The starting design is a 92-residue helical minibinder, modelled against 8-oxo-dGTP diphosphatase from Bacteroidales.

Target sequence: MIHYNVVAAVVCHNGKYLCMQKGKTKFEYTSYKWEFPGGKIEPGETPQQALARELMEEMEYPVEVGEELVTVNHEYPDFSITMTAFLCTPKAEADGFKRREHADSKWCSQEELKGLDWAAADVDVVRILL

Starting binder: MEAMFRLIPVMRRQAKELSPEPRLRFLHQLFLREQALRSGAAALRAAGGGDAERTARDVARLVPRLARELQEIRRALQPAVAEHRRRFGPPQ

Predicted starting complex, target first:
């Protein structure tokens, strides 16, 4: 089974978290699910470098990458991941991101996090935020 | 405010006794409180005005000191992140 090392940004601003809805993906179990934005770590990158790069590529969104929040493993039917989530804060306007690939976005309070249809791997990250 | 400072050593000791996931949640709660204190202090300094301004400046000076205390507790508990990773993260 193919395995990916990925990073995710838990962007915190004024007590809320930036949540992004995926568009259609190759797999039903990830299509239109909610996630913390991020992506794969490429050769030669630190996790922090990968996260900053991914947010710029996907969202044109500069963030300060802070401390690691949690690292989780998840096995999907067709692939597995190790996801390292970092606490982040916006470097510029909090709503100043683009949605190049995502279907929707929402700033959620802790309580509102419970109401989203999270991608399975992201559920373990959400549990730390509650 | 004095009550909060008296609780810091107790919170630190109790956090060390938590199982790994609750400990990470506690660590995140400390981060949120630190950020709220810093944002609140900045807003109070910007507000200004009369006696309210003087009181706001006094509170704004105390808030960074409290935020540093919370940050010190967070730093002391950061090894919990690595411990959680060893138990529930990828084999390395």
């Amino acid at each position: 089974m193919i395995h990916y090392n990925v990073v995710a940004a838990v962007v915190c601003h004024n007590g809320k978290y930036l949540c992004m809805q995926k568009g259609k993906t190759k797999f039903e179990y990830t299509s239109y699910k909610w996630e913390f934005p991020g992506g794969k770590i490429e050769p030669g990158e630190t996790p922090q470098q990968a996260l900053a790069r991914e947010l710029m590529e996907e969202m044109e969104y500069p963030v300060e990458v802070g401390e690691e929040l949690v690292t989780v493993n998840h096995e999907y039917p067709d692939f597995s991941i190790t996801m390292t989530a970092f606490l982040c804060t916006p470097k510029a306007e909090a709503d100043g991101f683009k949605r190049r690939e995502h279907a929707d976005s929402k700033w959620c309070s802790q309580e509102e996090l419970k109401g989203l249809d999270w991608a399975a791997a992201d559920v373990d990250v959400v549990r730390i935020l509650l | 405010m004095e009550a909060m400072f008296r609780l810091i050593p107790v919170m630190r000791r109790q956090a060390k006794e938590l199982s790994p996931e609750p400990r990470l949640r506690f660590l995140h709660q400390l981060f949120l409180r630190e950020q709220a204190l810093r944002s609140g202090a900045a807003a109070l300094r910007a507000a200004g005005g009369g006696d309210a301004e003087r009181t706001a400046r006094d509170v704004a000076r105390l808030v960074p000191r409290l935020a540093r205390e919370l940050q010190e507790i967070r730093r002391a508990l950061q090894p919990a992140v690595a411990e959680h990773r060893r138990r529930f993260g990828p084999p390395q």

Every structure and binding effect described here is computed, not measured.

The binder's second helix supplies much of the interface. Its Glu21 forms a salt bridge with target Arg127 and joins Leu24 and Arg25 around target Ile128. Further along, His28 hydrogen-bonds to target Tyr17, and Phe31 rests against target Cys12 and Leu87. On the third helix, Arg74 pairs with target Glu67, while His84 and Arg85 lie along target Val70 and Thr71. Each trial mutates the best binder so far, which we call the baseline.

The first trial is Leu32Glu, at a second-helix leucine that grazes target Tyr17. The binder with this mutation is predicted to bind much less avidly than the baseline. It has no reliable modelled placement, but a plausible reason is the cost of drawing a carboxylate out of water beside a largely nonpolar patch.

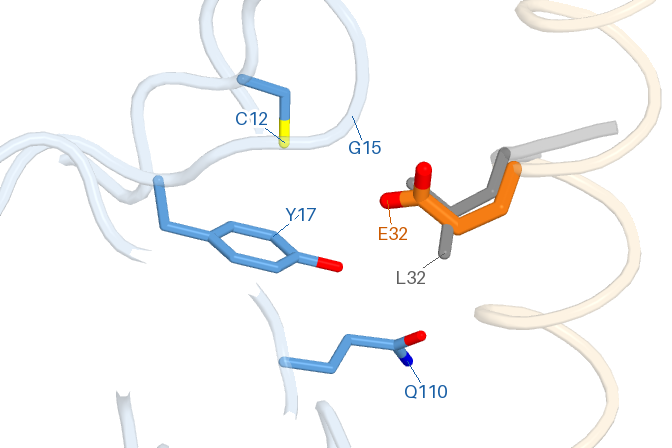
Leu32Glu overlaid on the baseline pose, with the old side chain in gray, the new one in orange, and target Cys12, Gly15, Tyr17 and Gln110 in blue. Throughout, dashed lines are the polar contacts of just the one model drawn; only those that persist from model to model count as bonds in the text.

Glu21Gln+Gln78His changes the glutamate that meets target Arg127 and Ile128, plus a third-helix glutamine that brushes target Glu67 and Glu68. Following these mutations, the binder is predicted to bind less tightly. Its position is uncertain. Neutral glutamine cannot keep the salt bridge, though this trial cannot separate the two changes.

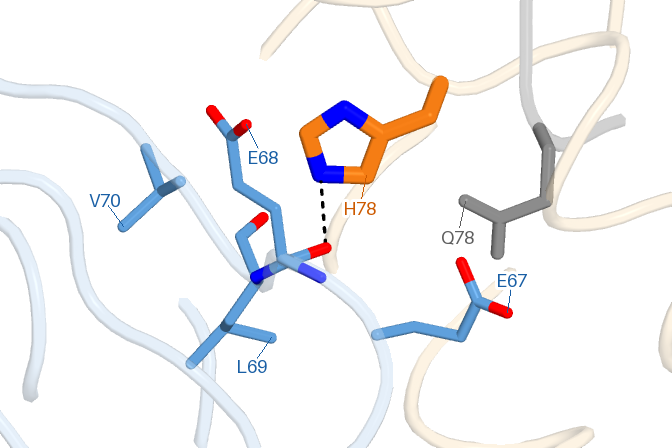
Gln78His with target Glu67, Glu68, Leu69 and Val70.

Glu21Asp+His84Trp+Phe88Tyr shortens that same glutamate and enlarges two third-helix residues: His84, which leans on target Val70, and Phe88, which skims target Asn73. The variant's predicted grip is far looser than before. No dependable pose emerges, so poor reach from aspartate and crowding by tryptophan are only guesses.

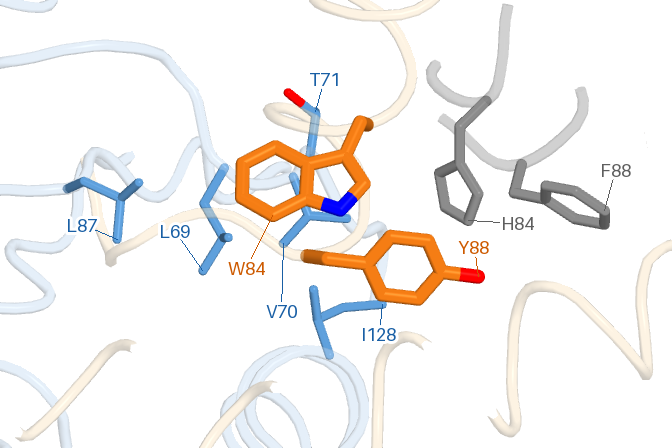
His84Trp and Phe88Tyr overlaid on the baseline pose, with target Leu69, Val70, Thr71, Leu87 and Ile128.

Next is Leu24Ile+Arg25His+Arg85Lys. Leu24 contacts target Val70 and Ile128, Arg25 also lies on Ile128, and Arg85 meets target Thr71. This variant is expected to bind much less avidly than the baseline, and how it would sit is unclear. Similar residues can differ in useful ways: isoleucine branches closer to the backbone than leucine, and histidine lacks arginine's long, flexible stem.

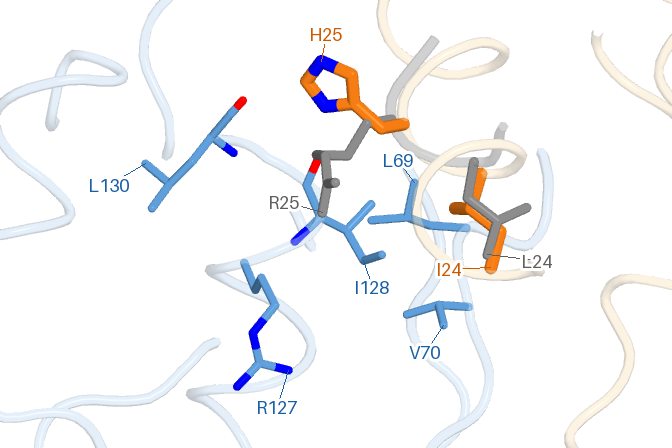
Leu24Ile and Arg25His with target Leu69, Val70, Arg127, Ile128 and Leu130.

Glu21Gln now comes alone, neutralizing the partner of target Arg127 while keeping its shape. The resulting binder is computed to bind far less avidly than the baseline. There is no trustworthy pose to inspect, but the charge appears to matter in the starting design. The predicted loss is smaller when Gln78His comes along, which hints that the histidine partly compensates.

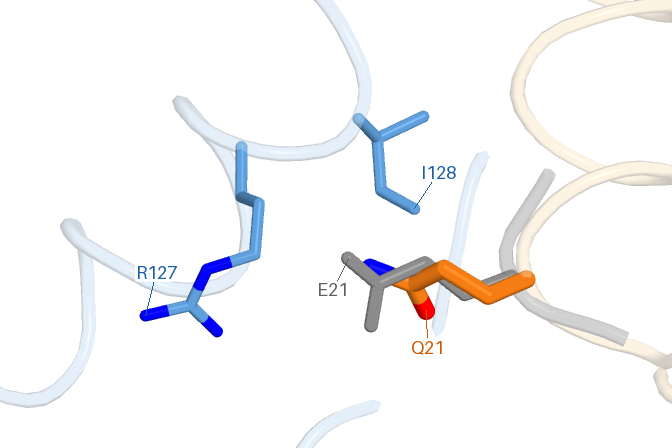
Glu21Gln with target Arg127 and Ile128.

Arg25Val+Gln78Tyr replaces the arginine lying on target Ile128 and the glutamine at the fringe of target Glu67 and Glu68. With this pair, the binder is expected to bind much less tightly. Its placement is unresolved. Valine is short and a poor helix former, which may contribute, though the bulky tyrosine could too.

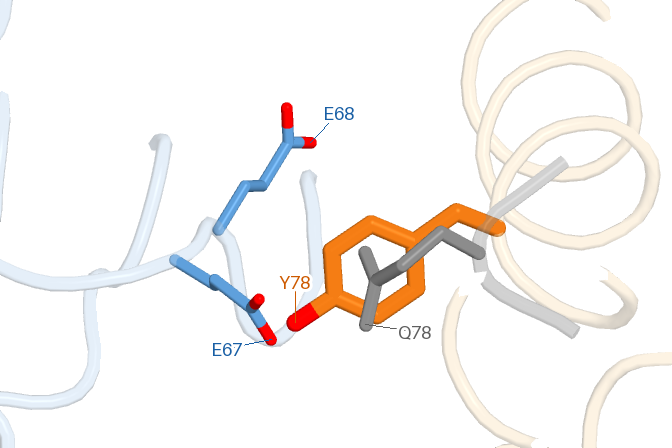
Gln78Tyr overlaid on the baseline pose, with target Glu67 and Glu68.

Ile73Leu alters a third-helix residue that makes no lasting contact with the target. The variant's modelled grip is tighter than before, and it becomes the baseline. Leu73 also stays off the target, but binder Gln78 now settles against target Glu67. The effect is probably indirect: leucine suits helices better than isoleucine and may adjust how this one sits.

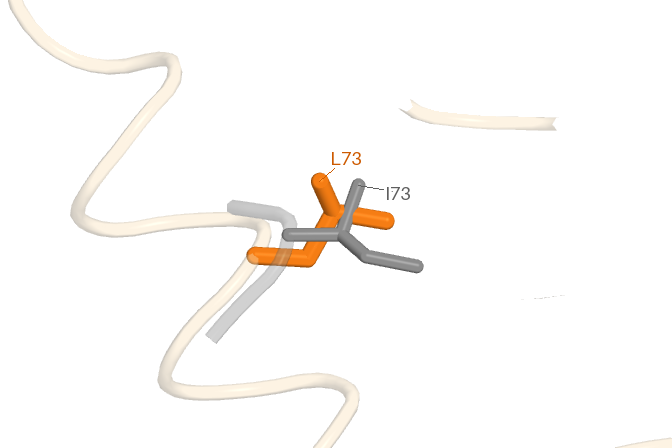
Ile73Leu, with no target residue near enough to show.

In this baseline, Glu21 rests on target Ile128 without a steady salt bridge, while Phe88 and the loop residue Gly89 just reach target Asn73. The Glu21Asp+Phe88Val+Gly89Tyr variant is predicted to bind far less avidly than the baseline. With no credible pose, the cause stays open. Aspartate offers less packing surface, and tyrosine may restrict a loop that needs glycine's freedom.

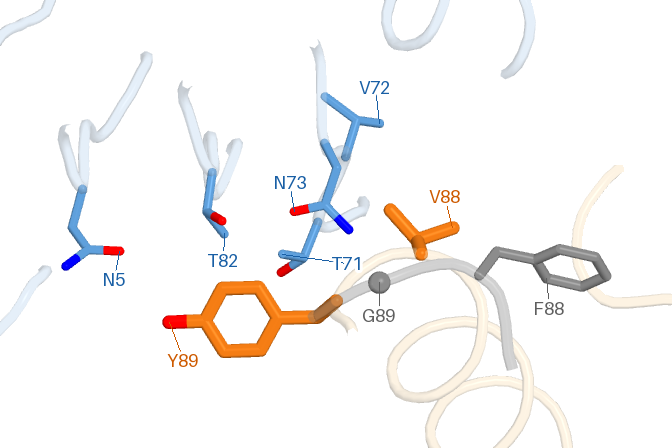
Phe88Val and Gly89Tyr overlaid on the baseline pose, with target Asn5, Thr71, Val72, Asn73 and Thr82.

Arg25Leu+His84Gly removes an arginine that sits on target Ile128, close to the likewise positive target Arg127, and a histidine now only skimming target Val70 and Thr71. This binder is expected to bind much less avidly than the baseline. It cannot be placed with confidence. Any relief from charge repulsion seems outweighed, perhaps by lost reach or by glycine loosening the third helix.

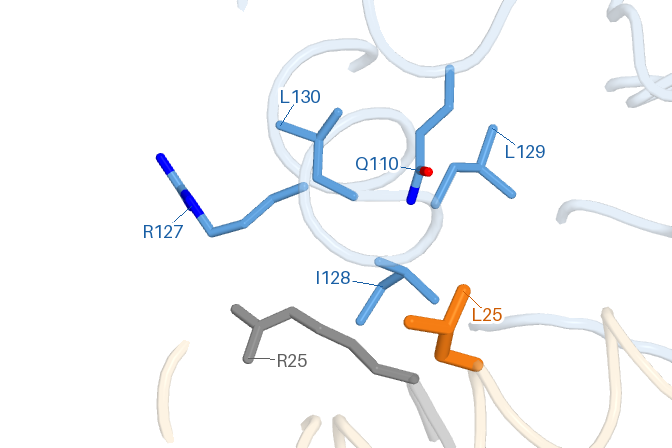
Arg25Leu with target Gln110, Arg127, Ile128, Leu129 and Leu130.

His28Asn+Phe31Met changes two rings on the second helix. His28 hydrogen-bonds to target Tyr17 and nestles against it and target Leu69 and Leu129, while Phe31 covers target Cys12 and Leu87. After these mutations, predicted binding is far less tight, with no well-defined pose. Asparagine can still hydrogen-bond and methionine is still greasy, so ring shape may matter at one or both sites.

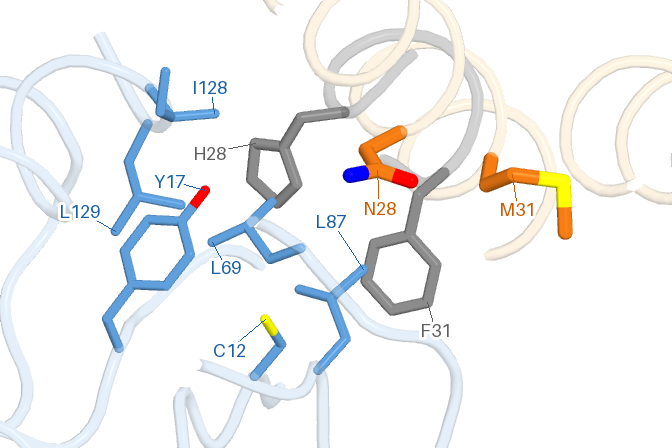
His28Asn and Phe31Met overlaid on the baseline pose, with target Cys12, Tyr17, Leu69, Leu87, Ile128 and Leu129.

His28Val+Phe31Trp+Gln78Asn revisits both rings and shortens Gln78, which now hydrogen-bonds to target Glu67. The computed grip is much looser than before, and the arrangement is again uncertain. Valine's side chain cannot bond to target Tyr17, tryptophan may be too large, and asparagine may fall short of its partner.

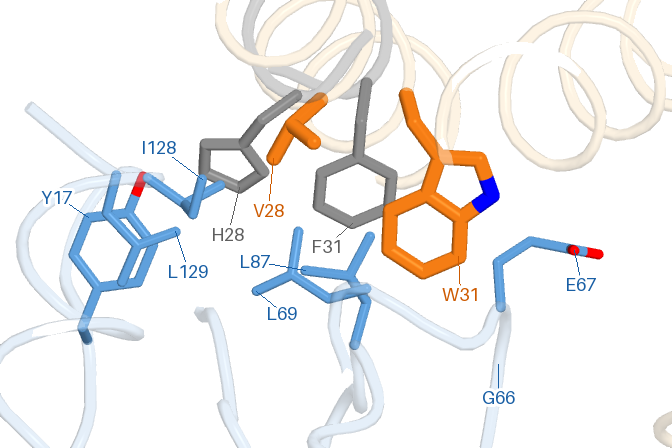
His28Val and Phe31Trp with target residues including Tyr17, Glu67, Leu69, Leu87 and Leu129.

Leu24Gly+Leu32Arg replaces two second-helix leucines, the first set against target Val70 and Ile128, the second grazing target Tyr17. The variant is predicted to bind far more avidly than the baseline, and both mutations carry forward.

The binder shifts on the target. Gly24 only brushes target Leu69 and Ile128, and Arg32 hydrogen-bonds to target Gln110. Binder Gln35 now lies against target Cys12 and bonds to its backbone. Target Glu67 loses binder Arg74 and Gln78 but gains Arg12 from the first helix. Removing the bulk at position 24 may let the helix reseat, although neither mutation is tested alone.

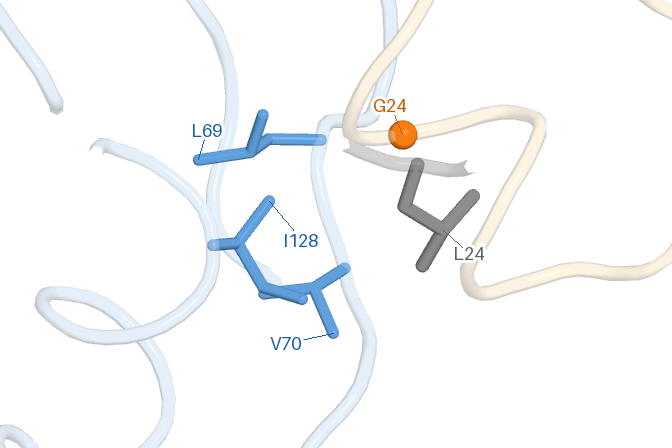
Leu24Gly with target Leu69, Val70 and Ile128.

Pro9Asp+Glu34Asn changes residues in the first and second helices, neither in regular contact with the target. This binder is expected to bind about as avidly as the baseline, which stays in place. Both new side chains remain off the interface. A salt bridge appears between binder Arg38 and target Glu64, but exposed ion pairs often add little, which may be the case here.

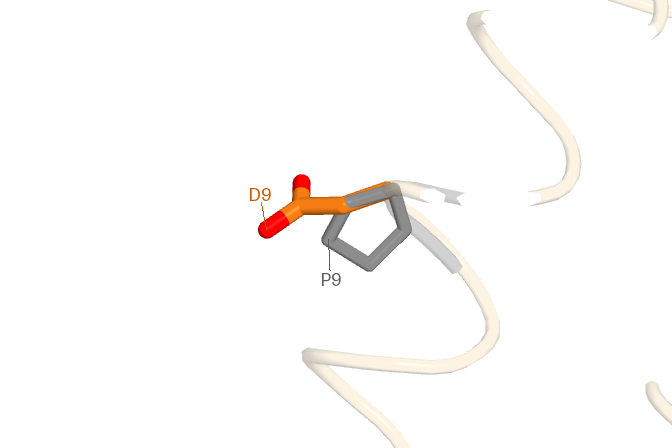
Pro9Asp, with no target residue in drawing range.

Glu34Asn then comes by itself, at the same noncontacting site. Following this mutation, the binder is predicted to bind about as tightly as the baseline, and it is not kept. Asn34 finds no stable target partner. Together with the previous trial, this suggests that Pro9Asp is also roughly neutral.

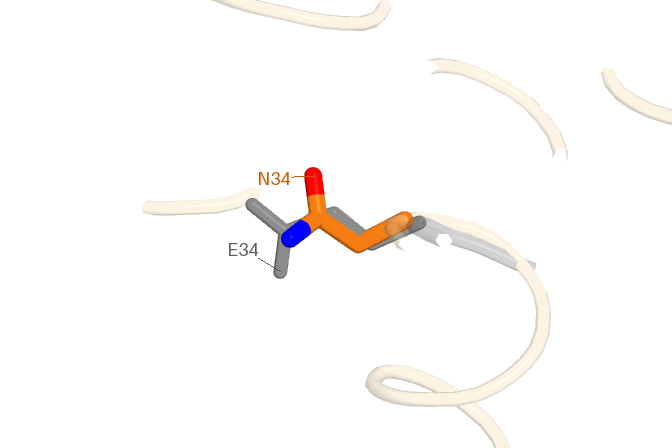
Glu34Asn, with no target residue close enough to appear.

Pro9Asp+Arg32Leu+Ala46Ser combines two changes away from the interface with the replacement of the arginine bonded to target Gln110. The predicted grip is tighter than before, and all three enter the baseline. The restored Leu32 now sits against target Cys12, while Asp9 and Ser46 make no persistent target contact. Nonpolar packing may suit the shifted pose better than arginine's hydrogen bond, but the gain belongs to the set. Arg32 is evidently dispensable here, which points toward Gly24 as the source of the earlier gain.

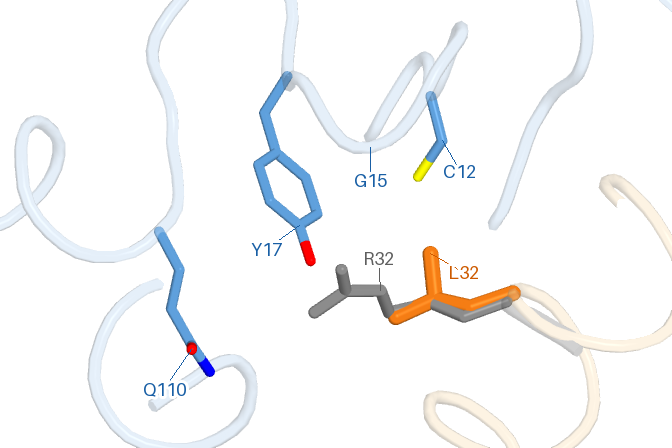
Arg32Leu with target Cys12, Gly15, Tyr17 and Gln110.

Leu27Asn swaps a second-helix leucine in light contact with target Glu67, Glu68 and Leu87. The variant is predicted to bind less avidly than the baseline. Asn27 meets target Glu67 and hydrogen-bonds to the backbone of target Glu68. However, binder Lys16 loses its salt bridge to target Glu67, Arg25 loses its bond to the backbone of target Arg127, and His28 trades packing against target Tyr17 for Leu69. The new hydrogen bond apparently does not pay for those disturbances.

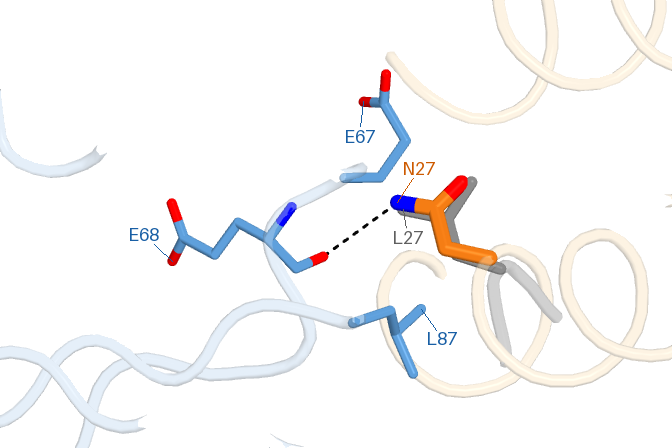
Leu27Asn with target Glu67, Glu68 and Leu87.

Arg25Lys+Phe31Ser changes the arginine that holds target Ile128 and the Arg127 backbone, and the phenylalanine now spanning target Cys12, Leu87 and Cys88. This binder is computed to bind much less avidly than the baseline. Lys25 keeps both of those contacts, but Ser31 scarcely reaches target Glu67 and Leu87, and binder Leu32 and Gln35 let go of target Cys12. Binder Arg12 gains a salt bridge to target Glu67, and Glu21 meets target Arg127. The missing phenyl ring is the likelier cause of the loss, though it is not isolated.

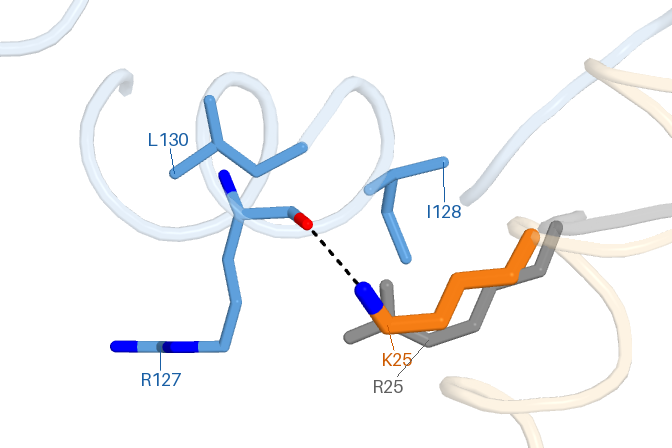
Arg25Lys with target Arg127, Ile128 and Leu130.

Asp9Ser+Leu73Ile+Val81Ile changes three residues in the first and third helices, none in sustained contact with the target. With these mutations, the binder is expected to bind about as tightly as the baseline, which is retained. The replacements also stay clear of the target. Leu73 may matter less now that the pose has shifted, or the other changes may mask its loss.

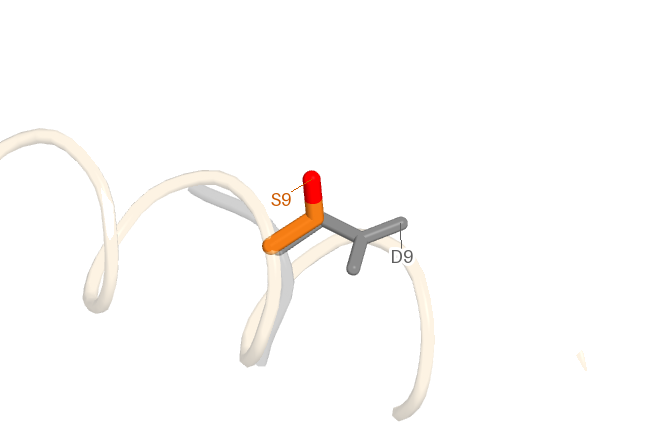
Asp9Ser, with no target residue nearby to draw.

Glu21Ser+Arg25Asp+Leu27Asn alters both residues resting on target Ile128, including the arginine bonded to the target Arg127 backbone, plus the leucine near target Glu67, Glu68 and Leu87. The modelled grip is far looser than before. Ser21 loses steady contact, and Asp25 hardly reaches target Ile128. Asn27 again bonds to the target Glu68 backbone, with the same disruption of binder Lys16 and His28, and Leu32 leaves target Cys12. Shortening positions 21 and 25 probably adds to the cost of Leu27Asn alone.

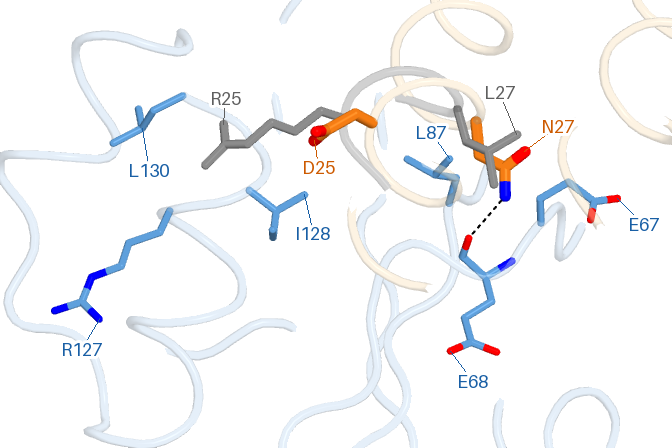
Arg25Asp and Leu27Asn with target Glu67, Glu68, Leu87, Arg127, Ile128 and Leu130.

The best design overall is the starting binder with Pro9Asp+Leu24Gly+Ala46Ser+Ile73Leu, position 32 having returned to leucine. It is predicted to bind far more tightly than the start, and its interface is modelled with confidence.

Final binder: MEAMFRLIDVMRRQAKELSPEPRGRFLHQLFLREQALRSGAAALRSAGGGDAERTARDVARLVPRLARELQELRRALQPAVAEHRRRFGPPQ

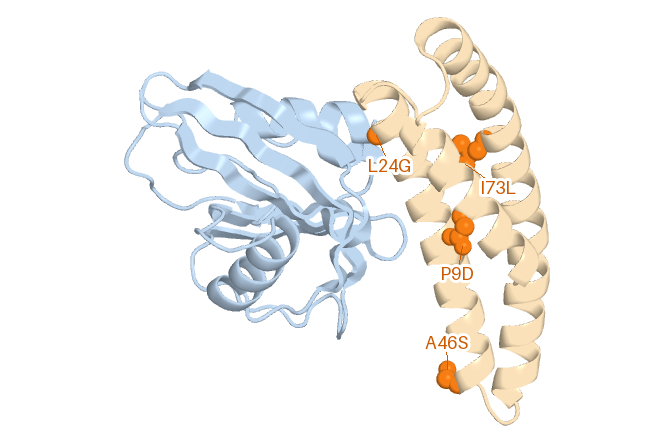
The final complex, with the target in pale blue, the binder in pale orange and side chains that differ from the start as orange spheres.

For this target, the predictions favor a helix laid across the largely nonpolar surface running from target Cys12 and Leu87 to Ile128. Binder Phe31 covers target Cys12, Leu87 and Cys88, and His28 offers a compact ring that hydrogen-bonds to target Tyr17 and contacts Leu129. Beside them, nonpolar Leu32 meets target Cys12, and the amide of Gln35 bonds to that residue's backbone and to target Thr89. Long side chains, Glu21 and Arg25, reach target Ile128, while the tiny Gly24 appears to permit the preferred seating. From the first helix, positive Arg12 and Lys16 engage target Glu67.

The predictions disfavor glutamate at binder position 32 and glutamine at 21 in the starting pose, and asparagine at 27 in the shifted one. Every combination that replaces His28 or Phe31, or shortens Glu21 or Arg25, also fares poorly, although the blame there is shared. The predictions favor keeping the rings and long side chains, leaving room at position 24, and weighing any new polar contact against the packing it disturbs.